The target is a DUF3833 family protein from Sphingomonas, and the sequence used here may be a single domain of it.

Target sequence: MFRKFAPLLIVGLAGCVATSAPPQVDALAPGFAPLAFFDGHTEGRGVLRVIASKPRTVHVTGTGRLGPDGALSLVQRIDQEGKQPRTRTWSLKPNRSGGYSSMLSDATGPVLVATDRGRLHIRFRTKGDVRVEQWLVLEPGGRVARNHLVARKFGLRVAVLDETITKID

The site combines loop and strand residues of the target. G15, C16 and V17 lie in one loop, I51, A52, S53 and K54 in another, and F154 in a third; D129, K153, L156 and V158 are in strands. The surface is largely hydrophobic, with a negative charge at D129 and positive charges at K54 and K153.

All structures and rankings here come from a structure prediction model; no binding has been measured in an assay.

The binder is a 77-residue, three-helix miniprotein, and its starting design is the first reference.

Starting binder sequence: MKFEYTEEEVERKARLARRLGEPELAEMIEFLYEVAEKFEESEDGDDDPEFKAEFRELQREMKRLFKELEKKERRRR

This is the structural model for those sequences.
């Protein structure tokens, strides 16, 4: 049974156990509206910190489309320093409970998406039983979002990503 | 930077955890050791305060797991 510690697990989520708090909402910023923000083209740039590794830069380009059923479909190309580019897909649709139904190509189970005091909060599991938590907040003006991502395995923070995402159009 | 626990000690504790019916605890112990090996392979990490802090936290976490395993062993008896 080879379920322990695939190297891909650390490589795929990457990021050091540096403790940065989830971003705080600026009082002048609008609440995060992910369907509007990701509809169209976005560009993200950030620093990925993996435990026991030097920080790496990450560049993400996204193409999102809001369909006639009210669902957002986002395709992201992720270029991580020292890795082959990869593609990630994310779908998001408002549900009746005030949250969102979501699917994510990286996830191995349910993807939980909600808003909390203007922040978008995302939780899911990935390959290797890694738990991921993300917070996105919008800056004043509504065209820039900050994303903080933490990945944990067995309760240990194995990766942190801090990313700034710009809406291009 | 040197991890407090040897590979032999880690292997013994992981085997004990499995004998006690705690395969998840064994996997946790083995994972932490693999992370410790990555720290030891990183020569640049010795000069990085964040690496040093992470390494100390890793050692504290392993100590906690060993104590948890010892408690489970005592309850089995």
């Amino acid at each position: 049974m080879f379920r322990k510690f695939a190297p891909l697990l650390i490589v795929g989520l990457a990021g050091c156990v540096a403790t940065s708090a989830p971003p705080q909402v600026d009082a002048l910023a609008p609440g995060f509206a992910p369907l509007a923000f990701f509809d169209g083209h976005t560009e993200g740039r950030g620093v990925l910190r993996v435990i026991a590794s030097k920080p790496r830069t990450v560049h993400v380009t996204g193409t999102g489309r809001l369909g006639p059923d009210g669902a957002l479909s986002l395709v992201q190309r992720i270029d991580q320093e020292g890795k082959q580019p990869r593609t990630r897909t994310w779908s998001l649709k408002p549900n009746r409970s005030g949250g969102y139904s979501s699917m994510l190509s990286d996830a191995t189970g349910p993807v939980l998406v909600a808003t909390d005091r203007g922040r978008l909060h995302i939780r899911f599991r990935t390959k290797g039983d890694v738990r991921v938590e993300q917070w996105l907040v919008l800056e004043p003006g509504g065209r820039v979002a900050r994303n903080h991502l933490v990945a944990r395995k067995f309760g240990l923070r194995v990766a942190v990503l801090d990313e700034t995402i710009t809406k291009i159009d | 930077m040197k991890f407090e626990y040897t590979e032999e000690e880690v292997e013994r504790k992981a085997r004990l955890a499995r004998r006690l019916g705690e395969p998840e605890l064994a996997e946790m112990i083995e994972f932490l050791y693999e992370v410790a090996e990555k720290f030891e392979e990183s020569e640049d990490g010795d000069d990085d305060p964040e690496f040093k802090a992470e390494f100390r936290e890793l050692q504290r976490e392993m100590k906690r797991l060993f104590k948890e395993l010892e408690k489970k062993e005592r309850r089995r008896r």

Helix 2 of the binder supplies most of the modelled contacts. M28 and F31 sit against target F154, with F31 also reaching K153 and V158; V35 meets I51, and F39 meets I51 and A52. In the loop after helix 2, D44 lies against K54. On helix 3, F51 covers A52 and S53, while E54 rests on V17. Each candidate below is compared with the reference of the moment, which a candidate replaces only if it ranks higher.

### Candidate 1: E50T and E54K

E50T and E54K are both on helix 3 of the binder. The candidate ranks lower, and the reference stays. In the reference, E50 makes only marginal contact with target A18, while E54 lies against V17. With both mutations the model no longer settles on a binding pose. E54K reverses a charge at the interface, which may contribute, but the pair does not show which mutation matters.

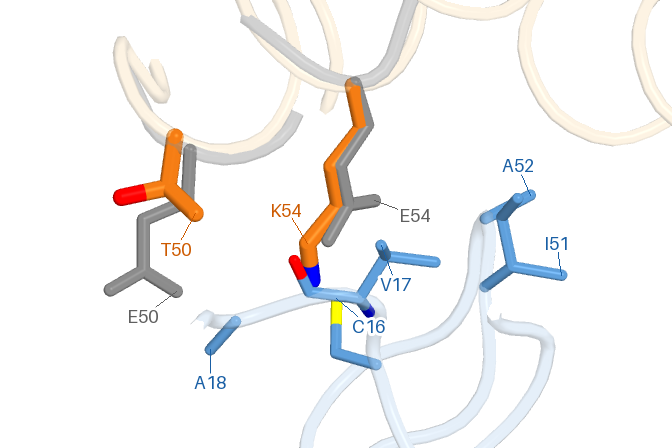
Binder mutations E54K and E50T laid onto the earlier pose, with old side chains in gray, new ones in orange and target residues C16, V17, A18, I51 and A52 in blue. Here and below, any dashes link polar atoms that lie close in one sampled model; the text follows the consensus of the predictions, so the two can differ.

### Candidate 2: E27Q and D44N

E27Q is on helix 2 and D44N in the loop that follows; each replaces an acid with its neutral amide. The candidate ranks level with the reference, which stays. Q27 keeps the slight contact that E27 has with target F154, and N44 still lies against K54, although the pose shifts. The likely reason is that the new side chains are close in size to the old ones and remain polar.

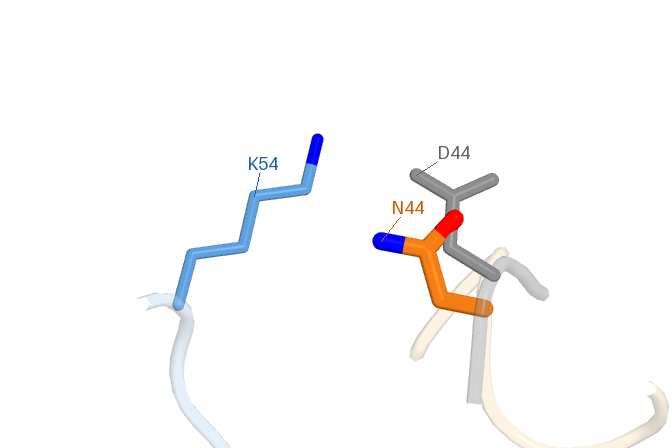
Binder mutation D44N beside target K54.

### Candidate 3: F51T and E54F

Both mutations are on helix 3: F51T removes an aromatic ring and E54F introduces one. The candidate ranks far lower, so the reference is unchanged. F51 covers target A52 and S53 in the reference, and E54 touches V17; in the candidate, no reliable pose remains. Threonine is smaller and more polar than phenylalanine, so lost hydrophobic cover is a plausible cause, though E54F may share in it.

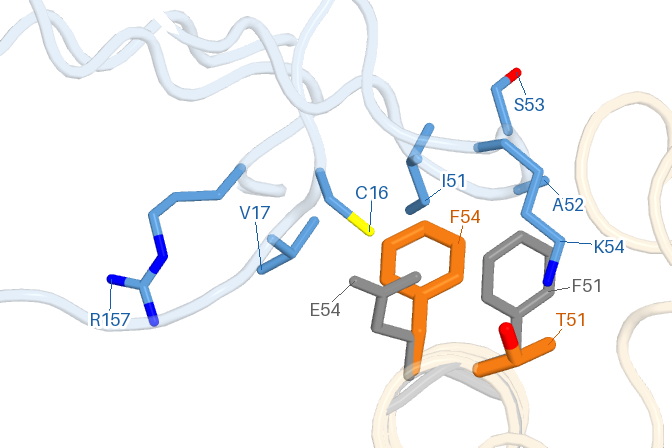
Binder mutations E54F and F51T laid onto the earlier pose, with target residues C16, V17, I51, A52, S53, K54 and R157.

### Candidate 4: K38V and E50A

K38V, on helix 2, and E50A, on helix 3, each replace a charged side chain with a hydrophobic one. The candidate ranks far lower and is not carried forward. The contacts do not explain so large a drop: K38 only grazes target A52 in the reference, and E50 only grazes A18. Even so, the predicted pose is lost, and the two mutations cannot be separated.

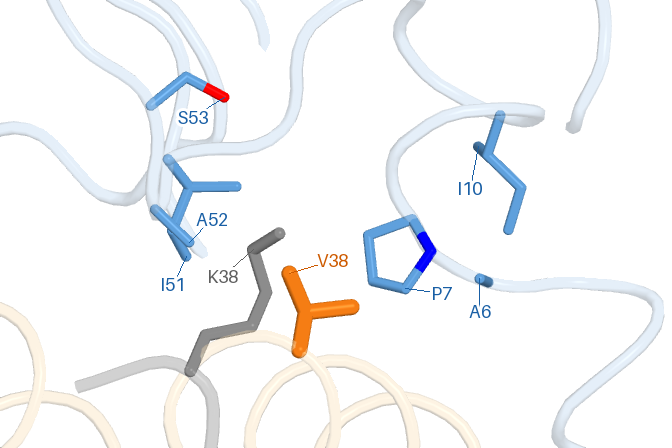
Binder mutation K38V near target residues A6, P7, I10, I51, A52 and S53.

### Candidate 5: E27W and K38R

E27W and K38R are both on helix 2. The candidate ranks far lower, and the reference holds. E27 has a light contact with target F154 and K38 a light one with A52; with W27 and R38 the model finds no dependable pose. K38R preserves the positive charge, so the bulk of tryptophan at position 27 is the more obvious suspect, but neither mutation is tested alone.

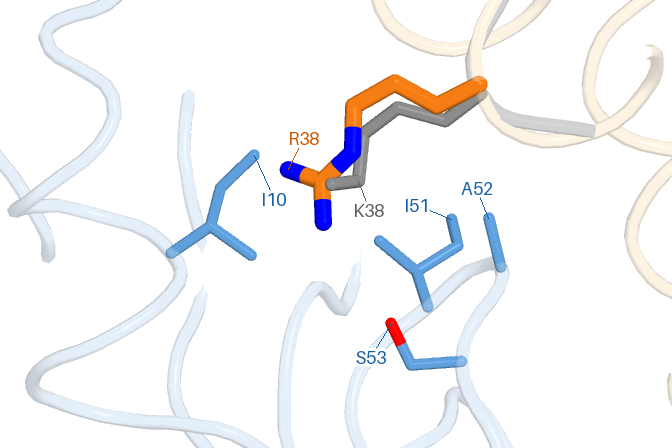
Binder mutation K38R laid onto the earlier pose, with target residues I10, I51, A52 and S53.

### Candidate 6: D48N

D48N neutralizes an acid in the loop between helices 2 and 3. The candidate ranks level with the reference, which is kept. Neither D48 nor N48 has a lasting contact with the target. The pose shifts, however: D44 of the binder loses K54, while E54 gains contact with I51. The even ranking fits a position that does not itself touch the target.

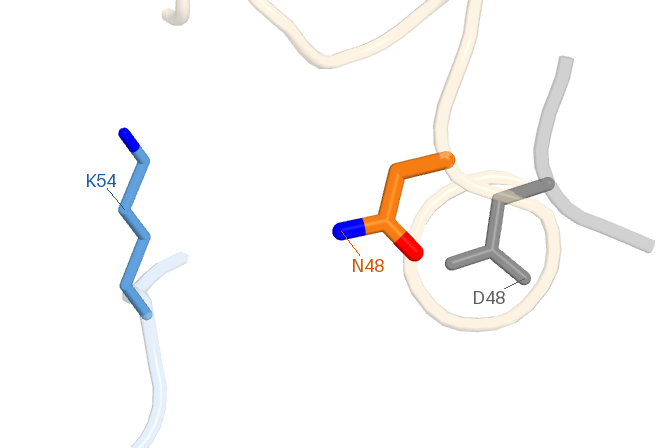
Binder mutation D48N, with target K54.

### Candidate 7: E24R

E24R reverses a charge near the start of helix 2. The candidate ranks higher and becomes the new reference. E24 has no lasting contact with the target, whereas R24 forms a salt bridge with target D129 and also lies against F154, in a shifted pose. Opposite charges attract, so an arginine suits a spot near D129 better than a glutamate; this is the likely source of the gain.

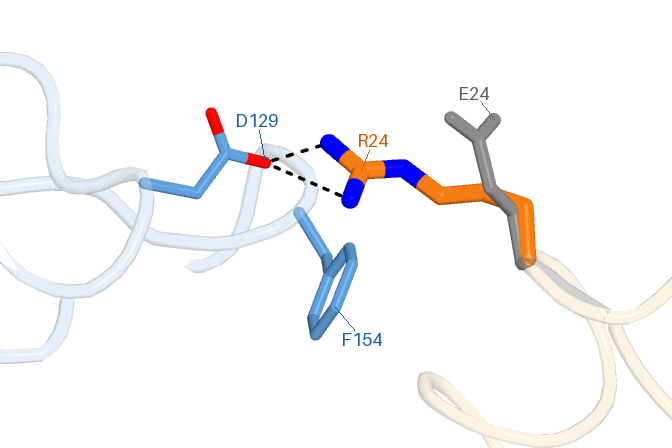
Binder mutation E24R with target residues D129 and F154, the old binder laid onto the new pose.

### Candidate 8: M28H and V35L

M28H and V35L are both on helix 2, and both positions face the target. The candidate ranks higher and replaces the reference. The listed contacts hardly change: H28 stays against target F154, as M28 did, and L35 stays against I51, as V35 did. Leucine is larger than valine and histidine brings an aromatic ring, so both could improve the fit, but the pair leaves their shares unknown.

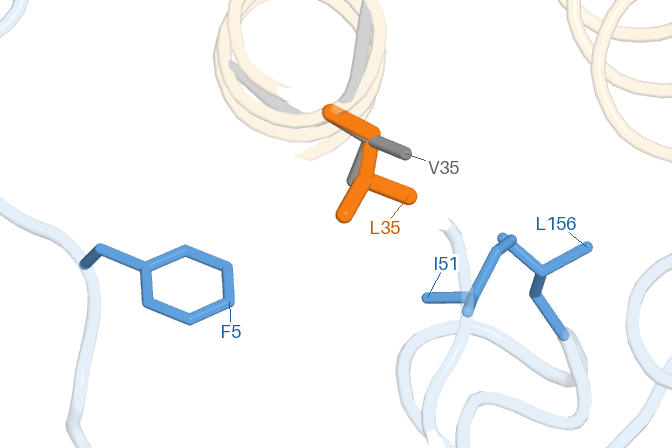
Binder mutation V35L with target residues F5, I51 and L156, the old binder laid onto the new pose.

### Candidate 9: F31M and K38W

F31M and K38W are on helix 2. The candidate ranks far lower, leaving the reference in place. F31 contacts target K153, F154 and V158 in the reference, while K38 only brushes A52. Neither new side chain has a reliable placement. M31 is still hydrophobic but lacks the aromatic ring, which may matter beside F154; bulky W38 could equally be at fault.

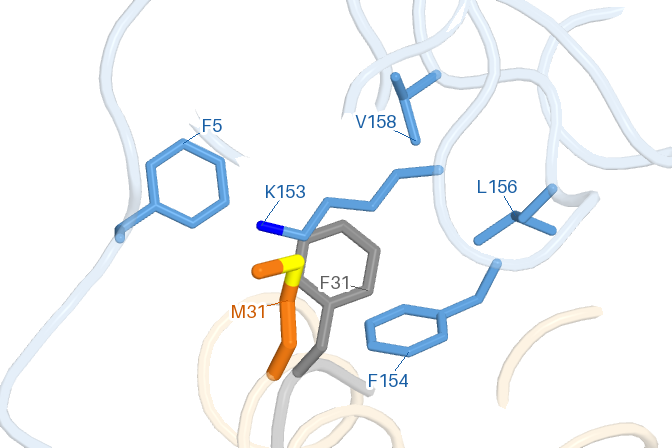
Binder mutation F31M laid onto the earlier pose, with target residues F5, K153, F154, L156 and V158.

### Candidate 10: E7A and D44S

E7A is on helix 1 and D44S in the loop after helix 2. The candidate ranks level, and the reference remains. Position 7 has no lasting target contact before or after. D44 touches target K54 and forms a salt bridge with it in the reference; S44, which is uncharged, does neither. E54 also loses its contact with C16. The level result suggests that the modelled bridge to K54 adds little.

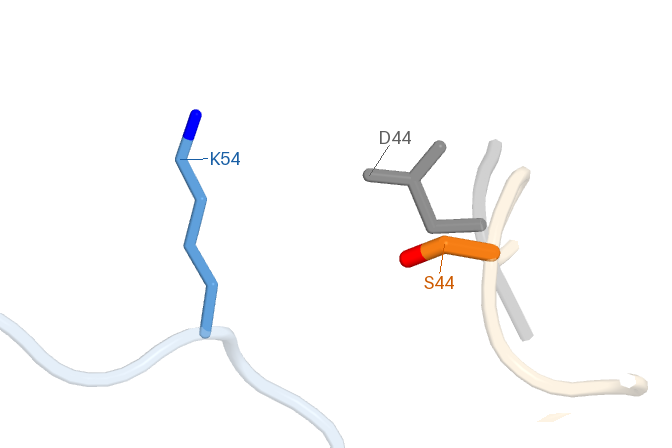
Binder mutation D44S beside target K54.

### Candidate 11: E7G and H28F

E7G is on helix 1, and H28F puts a phenylalanine at a helix 2 position that faces the target. The candidate ranks lower and is set aside. Position 7 again makes no lasting contact. F28 keeps target F154 and adds L9 and L13 as the pose shifts, so the contacts alone do not explain the drop. Glycine tends to loosen helices, which leaves E7G as a possible contributor.

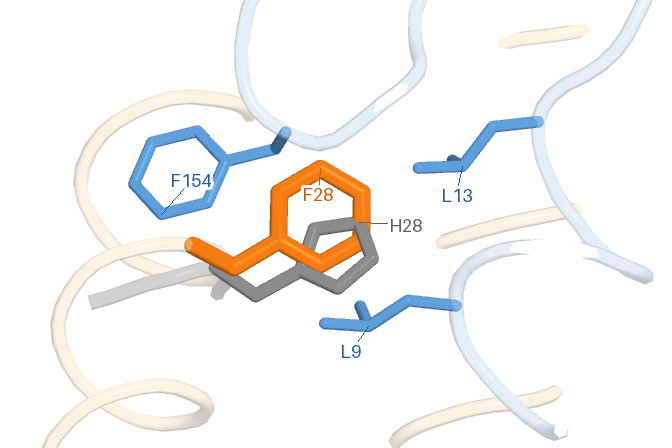
Binder mutation H28F with target residues L9, L13 and F154, the old binder laid onto the new pose.

### Candidate 12: F31E and E54K

F31E, on helix 2, replaces an aromatic ring with an acid; E54K, on helix 3, replaces an acid with a base. The candidate ranks far lower, and the reference stands. F31 contacts target K153, F154 and V158, while E54 touches C16 and V17 and hydrogen-bonds to the backbone of A52. The model holds no steady pose with the replacements. A charge set against F154 and V158 is a likely problem, but this pair alone cannot assign the loss.

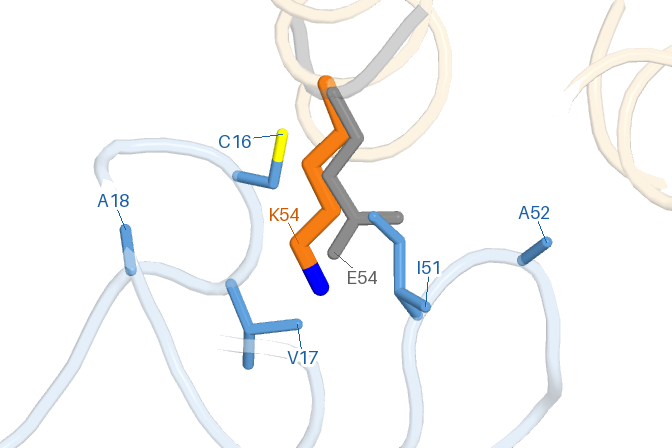
Binder mutation E54K laid onto the earlier pose, with target residues C16, V17, A18, I51 and A52.

### Candidate 13: S42Q and D48N

S42Q and D48N are both in the loop between helices 2 and 3. The candidate ranks higher and becomes the reference. S42 has no lasting target contact, but Q42 hydrogen-bonds to the backbone of target A52. N48 touches nothing lasting, and D44 loses K54. Glutamine's longer polar side chain plausibly accounts for the gain, since D48N alone ranks level in an earlier background; S42Q is not tested alone.

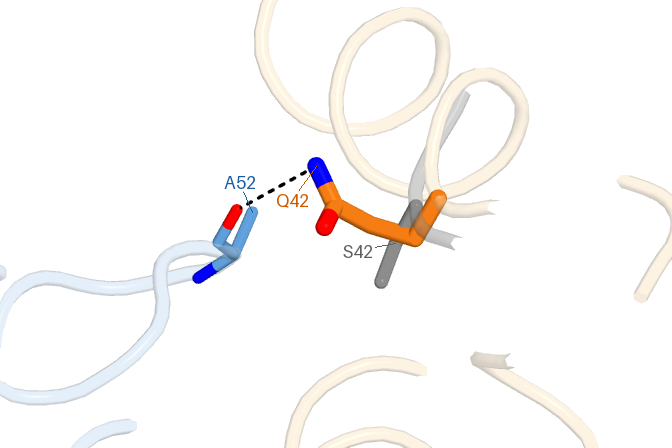
Binder mutation S42Q beside target A52.

### Candidate 14: F31E

F31E is tested here by itself on helix 2. The candidate ranks far lower, and the reference is retained. F31's contacts with target K153, F154 and V158 give way to an uncertain pose. This single mutation is therefore enough to cause a large predicted loss. Glutamate could in principle attract K153, but that evidently does not make up for losing a hydrophobic ring beside F154 and V158.

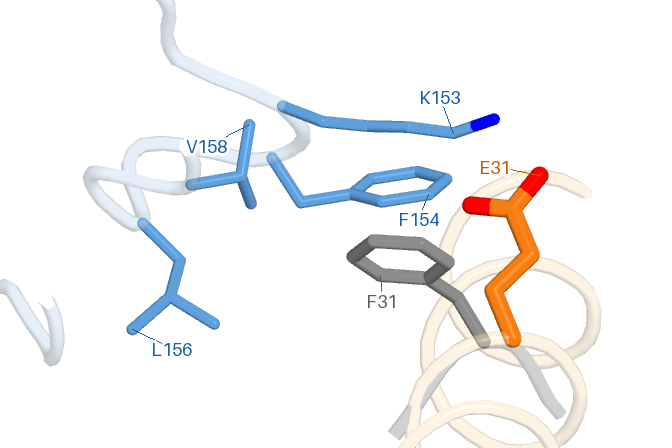
Binder mutation F31E laid onto the earlier pose, with target residues K153, F154, L156 and V158.

### Candidate 15: F39I and F51L

F39I, on helix 2, and F51L, on helix 3, each exchange an aromatic side chain for a branched aliphatic one. The candidate ranks level, so the reference does not change. I39 keeps target A52 but loses I51; L51 also keeps A52 but loses S53 and K54. Elsewhere, L58 of the binder gains C16. The replacements remain hydrophobic, which may be why the ranking holds.

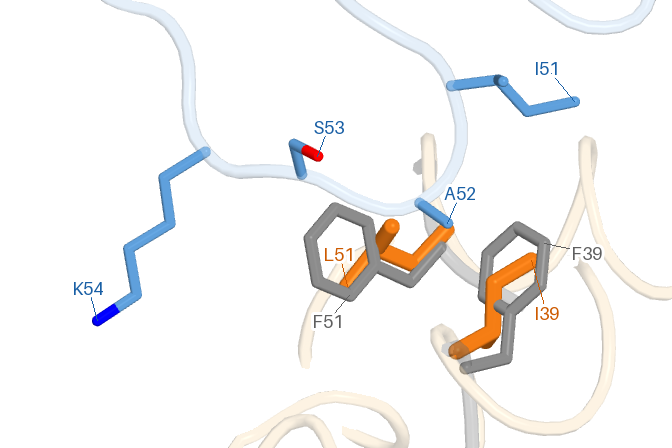
Binder mutations F51L and F39I with target residues I51, A52, S53 and K54.

### Final design

The overall best is the reference left standing after candidate 15. It carries E24R, M28H, V35L, S42Q and D48N, ranks far higher than the starting design, and has a confidently predicted interface.

Final binder sequence: MKFEYTEEEVERKARLARRLGEPRLAEHIEFLYELAEKFEEQEDGDDNPEFKAEFRELQREMKRLFKELEKKERRRR

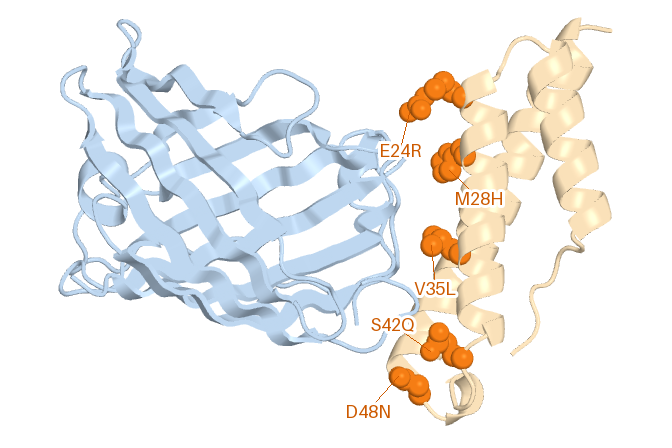
The whole final complex, with the target in pale blue, the binder in pale orange and the side chains that differ from the start as orange spheres.

### What this target wants from a binder

The predictions favor a helix that lays hydrophobic side chains along target F154, V158 and I51. Position 31 is the clearest anchor: phenylalanine is favored, glutamate alone is heavily penalized, and methionine fails in a pair. Position 28 also faces F154, where histidine is in the best design; phenylalanine gains contacts there yet ranks lower alongside E7G. Leucine suits position 35 against I51, though its gain is shared with M28H.

Positions 39 and 51 cover the I51–K54 loop and appear to need hydrophobic side chains, not strictly aromatic ones. Threonine at 51 appears only in a failing pair.

Polar groups help where they have a partner. Arginine at 24 pairs with D129, the best-isolated gain, and glutamine at 42 probably helps by reaching the backbone of A52. By contrast, contact between position 44 and K54 seems dispensable.

Some cautions remain unresolved. Every tested change at K38 (V, R or W) and at E54 (K or F) belongs to a candidate that loses its predicted pose, but always with a partner mutation. Keeping both residues is the safer choice, as is avoiding tryptophan at 27 and changes at E50.